# Editing a minibinder against a VRR-NUC domain-containing protein

The binder covered a patch of a VRR-NUC domain-containing protein where the end of an N-terminal helix and its following loop lie beside the C-terminal helix and tail.

Target sequence: MTELSEQQIQNKIIRDARNIPYKGRTLSDYIVHVPNGGKRSQRVGKAMQYGGVKRGYPDLVIDIARGGFHGLRIEIKKPDDGTVSPHQVERLQMLTDEGYRAVVTEGYQETMDEILNYLSLWP

Starting minibinder, 93 residues: RLPKYDIMDIIFEIKSAEELAALAGKSEDDLPPFDPDNPRDKYNALAALGLFPISRDEDYAYFLTGDGLYRVPVSDLDDFDPDKVKLELVWPR

A model of the two together, with the target as the first chain:
């Protein structure tokens, strides 16, 4: 049986967001996937961190303000593989403290529901 | 580039309980109380009926519901006729 990877979940979210018109574009244009994975040498990893790449930064960035929040940040987990690292916890807390809505979601449906519920907050 | 469209325009076009009820497909008697001069009250009344204005473009206003994304022509809001206004499903959730 084939389950969606985190990357496949992210890709489906971005594709399906194209169905939602938003400000003359689509919602997809306002969702940014943060590339946190991939195999790399220690030298490349250090160069990325020197350039400002942050451990534990959420997988999705939604650059729309709603409900008094400055934006939405989502850490996506596969169903039944929902371990949140200490770096992820720390980053979510920092974002929350700065007025972002920062959450963990499990799987495609919970993630899409979180995005749509966020858009439903007072503009 | 395309012009920005403020969803507050949608909320301002709803000027009465009759218009809000018609848009939601409800009887006026089924509405929560709201002040028609208060845009937050109108938004909260729509939200209590499960109807959330989330975007618009030049031609349409878009509303999210529990079962999908709906739209109505902006012209039907500008020239609001309670007997003709009808939300159209454009994407099932």
């Amino acid at each position: 049986m084939t389950e969606l990877s985190e990357q496949q979940i992210q890709n489906k979210i971005i594709r399906d967001a194209r169905n939602i018109p938003y400000k003359g574009r689509t919602l997809s244009d306002y969702i940014v996937h943060v590339p946190n994975g991939g195999k790399r040498s220690q030298r490349v990893g250090k160069a990325m961190q020197y350039g400002g790449v942050k451990r534990g930064y959420p997988d999705l960035v939604i650059d729309i303000a709603r409900g008094g929040f400055h934006g939405l940040r989502i850490e996506i987990k596969k169903p039944d593989d929902g371990t949140v690292s200490p770096h992820q916890v720390e980053r979510l807390q920092m974002l929350t403290d700065e007025g972002y809505r920062a959450v963990v979601t499990e799987g495609y449906q919970e993630t899409m529901d979180e995005i749509l519920n966020y858009l439903s907050l007072w503009p | 580039r395309l012009p920005k469209y403020d969803i507050m325009d949608i909320i301002f076009e709803i000027k009465s309980a009759e218009e809000l009820a018609a848009l939601a497909g409800k009887s006026e008697d089924d509405l929560p109380p709201f002040d028609p001069d208060n845009p937050r009250d109108k938004y909260n009344a729509l939200a209590a009926l499960g109807l959330f204005p989330i975007s618009r473009d030049e031609d349409y206003a878009y509303f999210l519901t529990g079962d999908g994304l709906y739209r109505v022509p902006v012209s039907d809001l500008d020239d609001f006729d309670p007997d003709k206004v009808k939300l159209e499903l454009v994407w099932p959730r």

The binder's helices met the target's tail at Leu121, Trp122 and Pro123, while its strands covered target Asn19 through Tyr22, along with Leu116, Leu119 and Ser120. All structures and binding effects described here were computed, not measured. Each round edited the best design so far, called the parent.

## Round 1: Ile7→Tyr

Ile7→Tyr was predicted to be neutral and was not kept. In the binder's first helix, isoleucine rested against target Pro123. Tyrosine preserved that contact and added packing and a hydrogen bond with target Arg66, to no evident benefit.

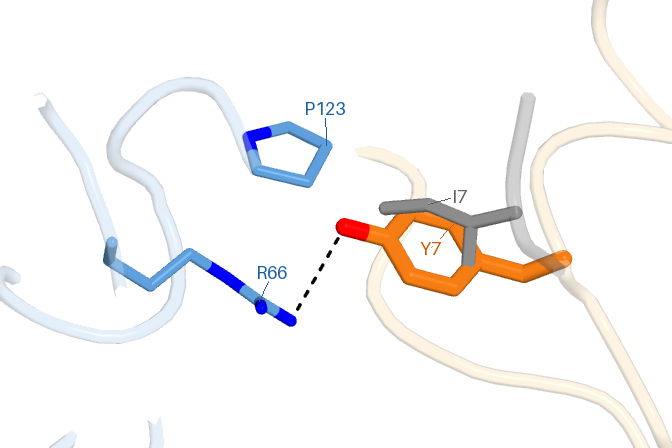
Ile7→Tyr, with the old side chain in gray, the new one in orange, and target Arg66 and Pro123 in blue. The close-ups each come from a single predicted structure, whose polar contacts are dashed; the text counts only contacts that most of the models share.

## Round 2: Arg40→Ile

Arg40→Ile scored far below the parent. Arginine in the binder's third helix had lain against target Trp122, and without it the complex could not be reliably modelled. A short, branched isoleucine may be unable to reach along the indole ring as arginine can.

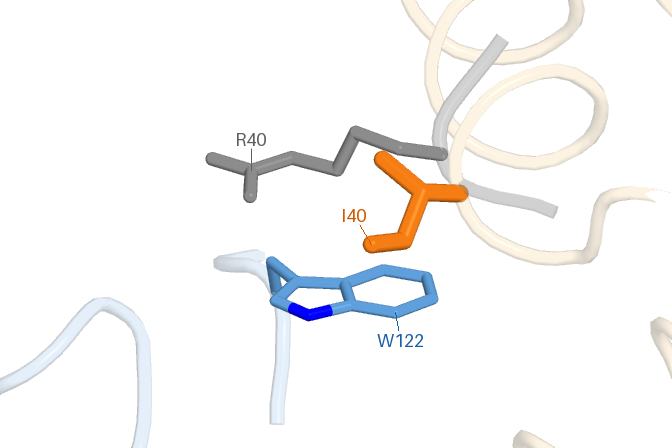
Arg40→Ile beside target Trp122.

## Round 3: Ile54→Met/Ser55→Glu

Predicted affinity was lower with Ile54→Met/Ser55→Glu, both in the binder's first strand. Methionine touched target Ile20 and Tyr22, giving up isoleucine's contact with Leu119 and its backbone hydrogen bond to Arg66. Serine had bonded to the backbone of target Pro21, whereas glutamate bonded to that of Lys23 and Gly24. Contacts shifted elsewhere too, and neither edit could be blamed alone.

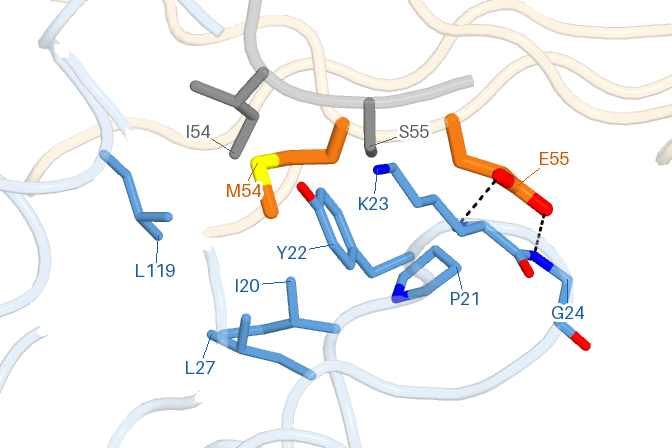
Ile54→Met/Ser55→Glu with target Ile20 through Gly24, Leu27 and Leu119.

## Round 4: Leu2→Thr

Leu2→Thr scored level with the parent, which stayed in place. This binder loop position only grazed the target, at Arg25 before and Lys23 afterward, so it probably contributed little either way.

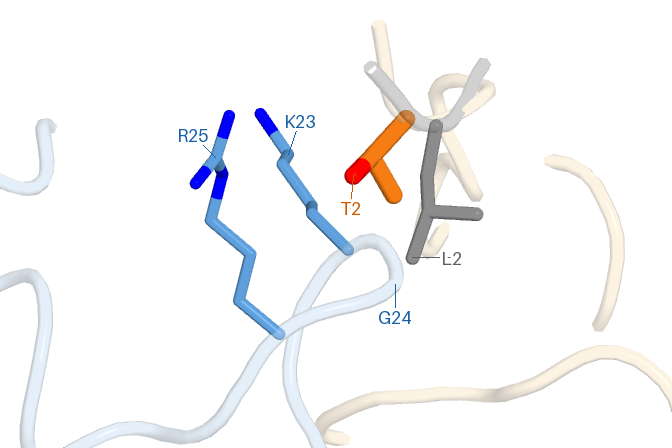
Leu2→Thr near target Lys23, Gly24 and Arg25.

## Round 5: Leu2→His/Ile54→Tyr

Leu2→His/Ile54→Tyr scored far above the parent and replaced it. His2 made no lasting target contact. Tyr54 kept isoleucine's contacts with target Leu119 and Arg66, while adding packing against Tyr22 and a hydrogen bond to the Pro21 backbone, which binder Ser55 stopped making. Binder Leu64 also gained contact with target Leu119 and Ser120, and binder Pro53 a backbone hydrogen bond to Arg66.

Tyrosine seemed the likelier contributor, since its ring and hydroxyl could bridge the target's loop and helix, but the edits were not tested separately.

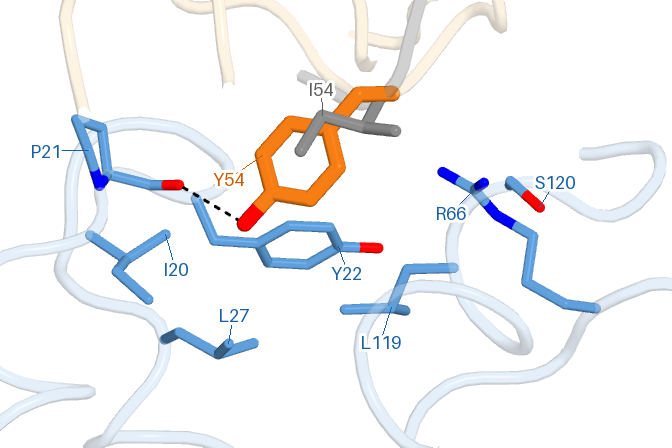
Ile54→Tyr among target residues including Pro21, Tyr22, Arg66 and Leu119.

## Round 6: Phe52→Ala/Ser55→Asn

Phe52→Ala/Ser55→Asn was predicted to be strongly deleterious. In the first strand, alanine still touched target Ser120, and asparagine reached Lys23 as well as serine's partner, Tyr22. Binder Ile7 lost target Pro123, and binder Pro53 lost its bond to Arg66. Removing the phenyl ring may have left a cavity, though asparagine could have shared the blame.

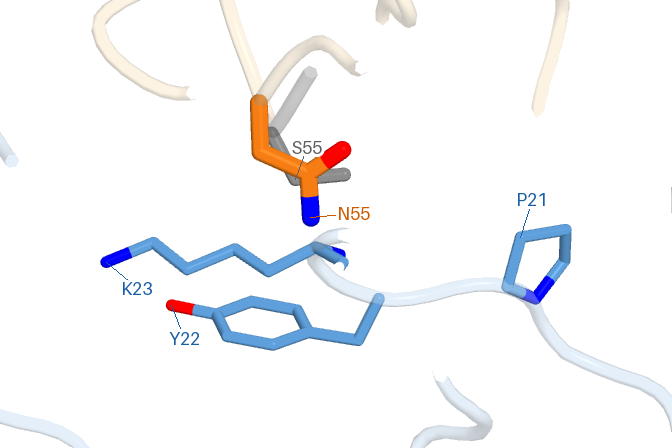
Ser55→Asn with target Pro21, Tyr22 and Lys23.

## Round 7: Arg40→Gln/Ser55→Phe

Arg40→Gln/Ser55→Phe left predicted affinity about the same, and neither edit was kept. Glutamine preserved the contact with target Trp122, perhaps because it is flexible and polar-tipped like arginine. Phenylalanine spread over target Pro21, Tyr22 and Lys23, where serine had met only Tyr22. Both edits may have been tolerated, or their effects may have cancelled.

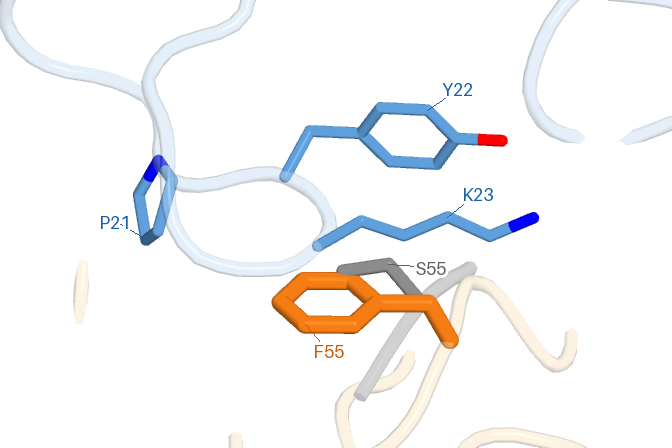
Ser55→Phe with target Pro21, Tyr22 and Lys23.

## Round 8: Trp91→Val

The prediction for Trp91→Val was neutral, so tryptophan stayed. From the fourth strand it had covered target Asn19, Ile20 and Leu116, whereas valine reached only Ile20. A small hydrophobic contact appeared to suffice here.

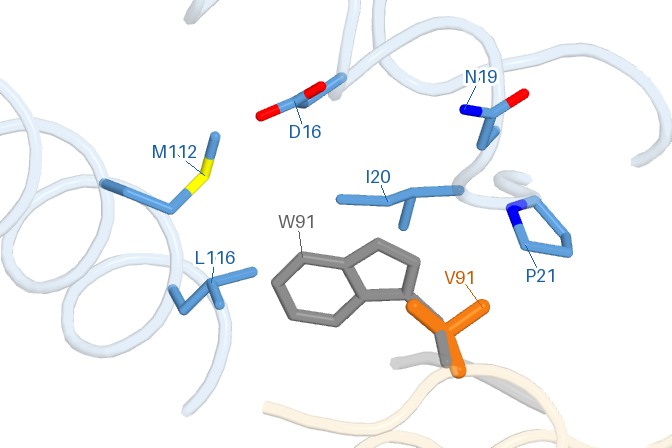
Trp91→Val among target residues including Asn19, Ile20 and Leu116.

## Round 9: Arg40→Met/Tyr43→Asp

Predicted affinity was far lower for Arg40→Met/Tyr43→Asp, and no dependable binding geometry emerged. Both original third-helix residues had touched target Trp122. Tyr43 had also packed against Leu121 and Pro123 and bonded to the target backbone. Aspartate probably removed that packing and put a negative charge near backbone carbonyls, although methionine's share was unknown.

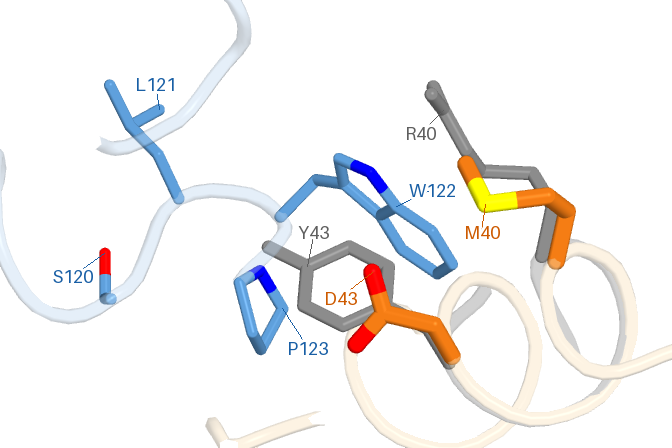
Arg40→Met/Tyr43→Asp laid onto the parent's pose, with target Ser120 through Pro123.

## Round 10: Tyr43→Trp

Tyr43→Trp scored about the same as the parent and was not adopted. Tryptophan retained the packing on target Leu121, Trp122 and Pro123 but lost tyrosine's hydrogen bonds to the Ser120 and Trp122 backbone. This suggested that aromatic coverage of the tail mattered more than those bonds.

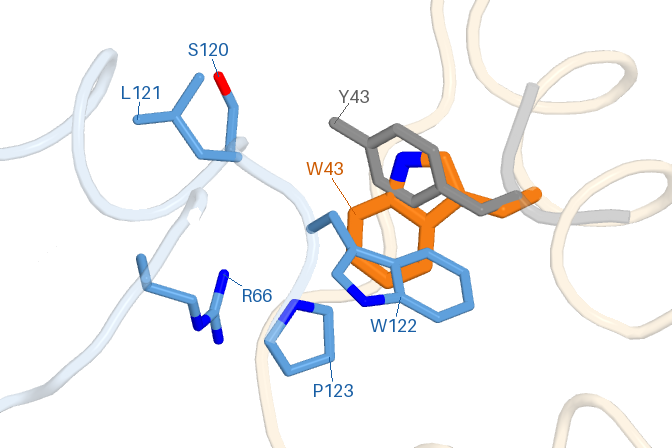
Tyr43→Trp with target Arg66 and Ser120 through Pro123.

## Round 11: Pro53→Glu/Ser55→Tyr

Pro53→Glu/Ser55→Tyr fell far below the parent. Binder Pro53 had made a backbone hydrogen bond to target Arg66, and Ser55 had touched Tyr22, but the variant's placement was too uncertain to assign contacts. Because an aromatic residue at 55 was accommodated in round 7, suspicion fell tentatively on losing proline's backbone constraint or adding a charge there.

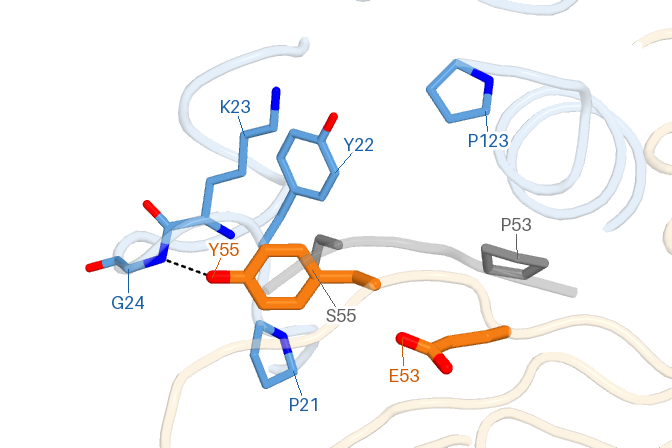
Pro53→Glu/Ser55→Tyr with target Pro21 through Gly24 and Pro123.

## Round 12: Pro39→Ala

Pro39→Ala was predicted to be beneficial and was carried forward. Both residues merely brushed target Trp122, so direct contact did not explain the gain. Binder Arg93 regained contacts with target Leu116 and Asn117, but it had also done so in round 6, and some other contacts were lost. Alanine may have let the third helix, which carries Arg40 and Tyr43, settle more favorably.

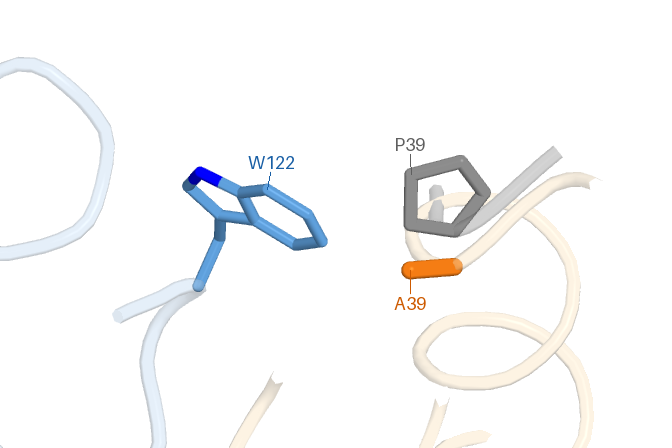
Pro39→Ala near target Trp122.

## Round 13: Tyr54→Ile/Trp91→Tyr

With Tyr54→Ile/Trp91→Tyr, predicted affinity was much lower than for the new parent. Isoleucine held on to target Leu119 and Arg66 but lost Tyr22 and the bond to Pro21. Residue 91 moved from target Asn19 and Ile20 to Tyr108, Gln109, Met112 and Leu116, and binder Tyr43 lost some tail packing. The result fitted an important role for Tyr54, again without isolating it.

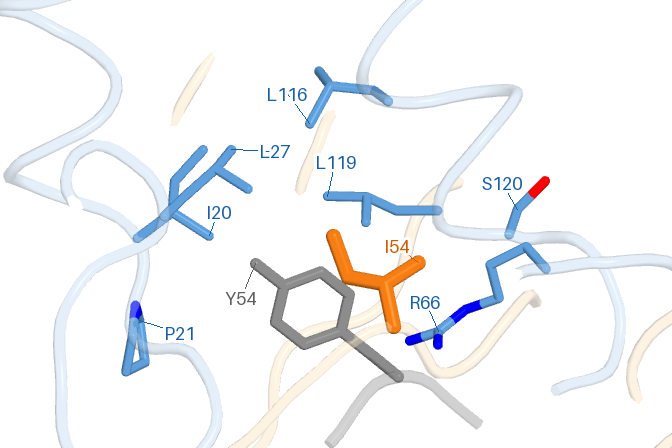
Tyr54→Ile among target residues including Pro21, Arg66, Leu119 and Ser120.

## Round 14: Arg56→Lys

Arg56→Lys made no appreciable predicted difference and was set aside. This first-strand edit conserved the positive charge, and both side chains only skimmed target Lys23 and Gly24.

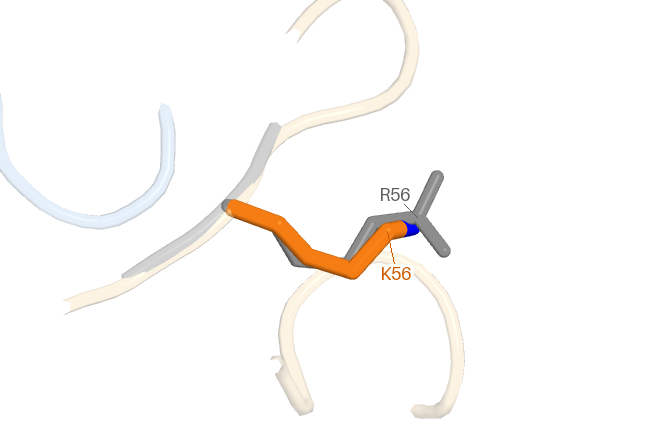
Arg56→Lys, with no target residue close enough to be drawn.

## Round 15: Arg40→Tyr/Asp57→Ser

Arg40→Tyr/Asp57→Ser was predicted to be highly deleterious. Tyrosine still lay against target Trp122, and loop residue 57 remained at the fringe of target Gly24. Elsewhere, binder Leu64 lost target Leu119 and binder Tyr5 gained Lys23. These modest shifts did not explain so large a drop.

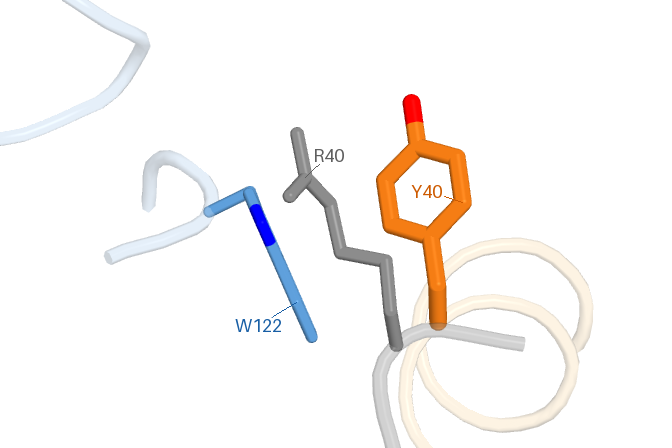
Arg40→Tyr beside target Trp122.

## Round 16: Tyr62→Phe/Leu64→Arg

Tyr62→Phe/Leu64→Arg, in the second strand, scored far below the parent. Phenylalanine kept tyrosine's contact with target Pro21. Leucine had packed against target Leu116 and Leu119, whereas arginine lost Leu119 and hydrogen-bonded to Asn117 and the Leu116 backbone. Binder Arg93 also lost its salt bridge to target Asp113. A charge on this hydrophobic patch was the more plausible cause, though it was not tested alone.

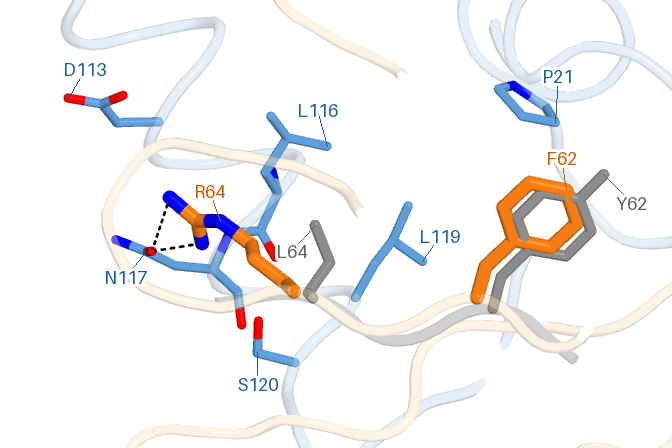
Tyr62→Phe/Leu64→Arg with target residues including Pro21, Asp113, Leu116, Asn117 and Leu119.

## The final design and what the target favored

The best design came from round 12, carried Leu2→His/Pro39→Ala/Ile54→Tyr, and scored far above the start, with a confidently predicted interface.

Final sequence: RHPKYDIMDIIFEIKSAEELAALAGKSEDDLPPFDPDNARDKYNALAALGLFPYSRDEDYAYFLTGDGLYRVPVSDLDDFDPDKVKLELVWPR

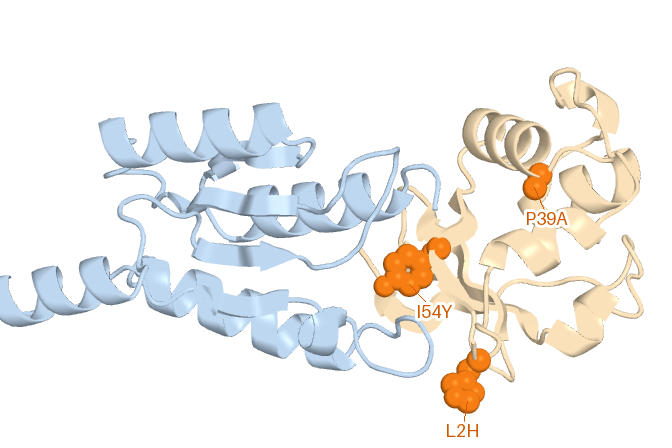
The final complex, with the target in pale blue, the binder in pale orange, and side chains that differ from the start as orange spheres.

At the target's tail, the predictions favored an aromatic residue at binder position 43, either tyrosine or tryptophan, with arginine or possibly glutamine at 40 against Trp122, and alanine over proline at 39. Along the binder's strands, they favored designs with Tyr54 bridging target Pro21, Tyr22 and Leu119, with Leu64 covering target Leu116 and Leu119, and with Phe52 and Pro53 intact, although this evidence came from paired edits. Binder positions 2, 7, 56 and 91 each tolerated a single edit without gain.

The clearest thing to avoid was isoleucine at 40. Designs with a charge at 43, 53 or 64, or with alanine at 52, also scored far lower. Extra contacts at the rim, as tyrosine made at 7, were not enough to raise predicted affinity.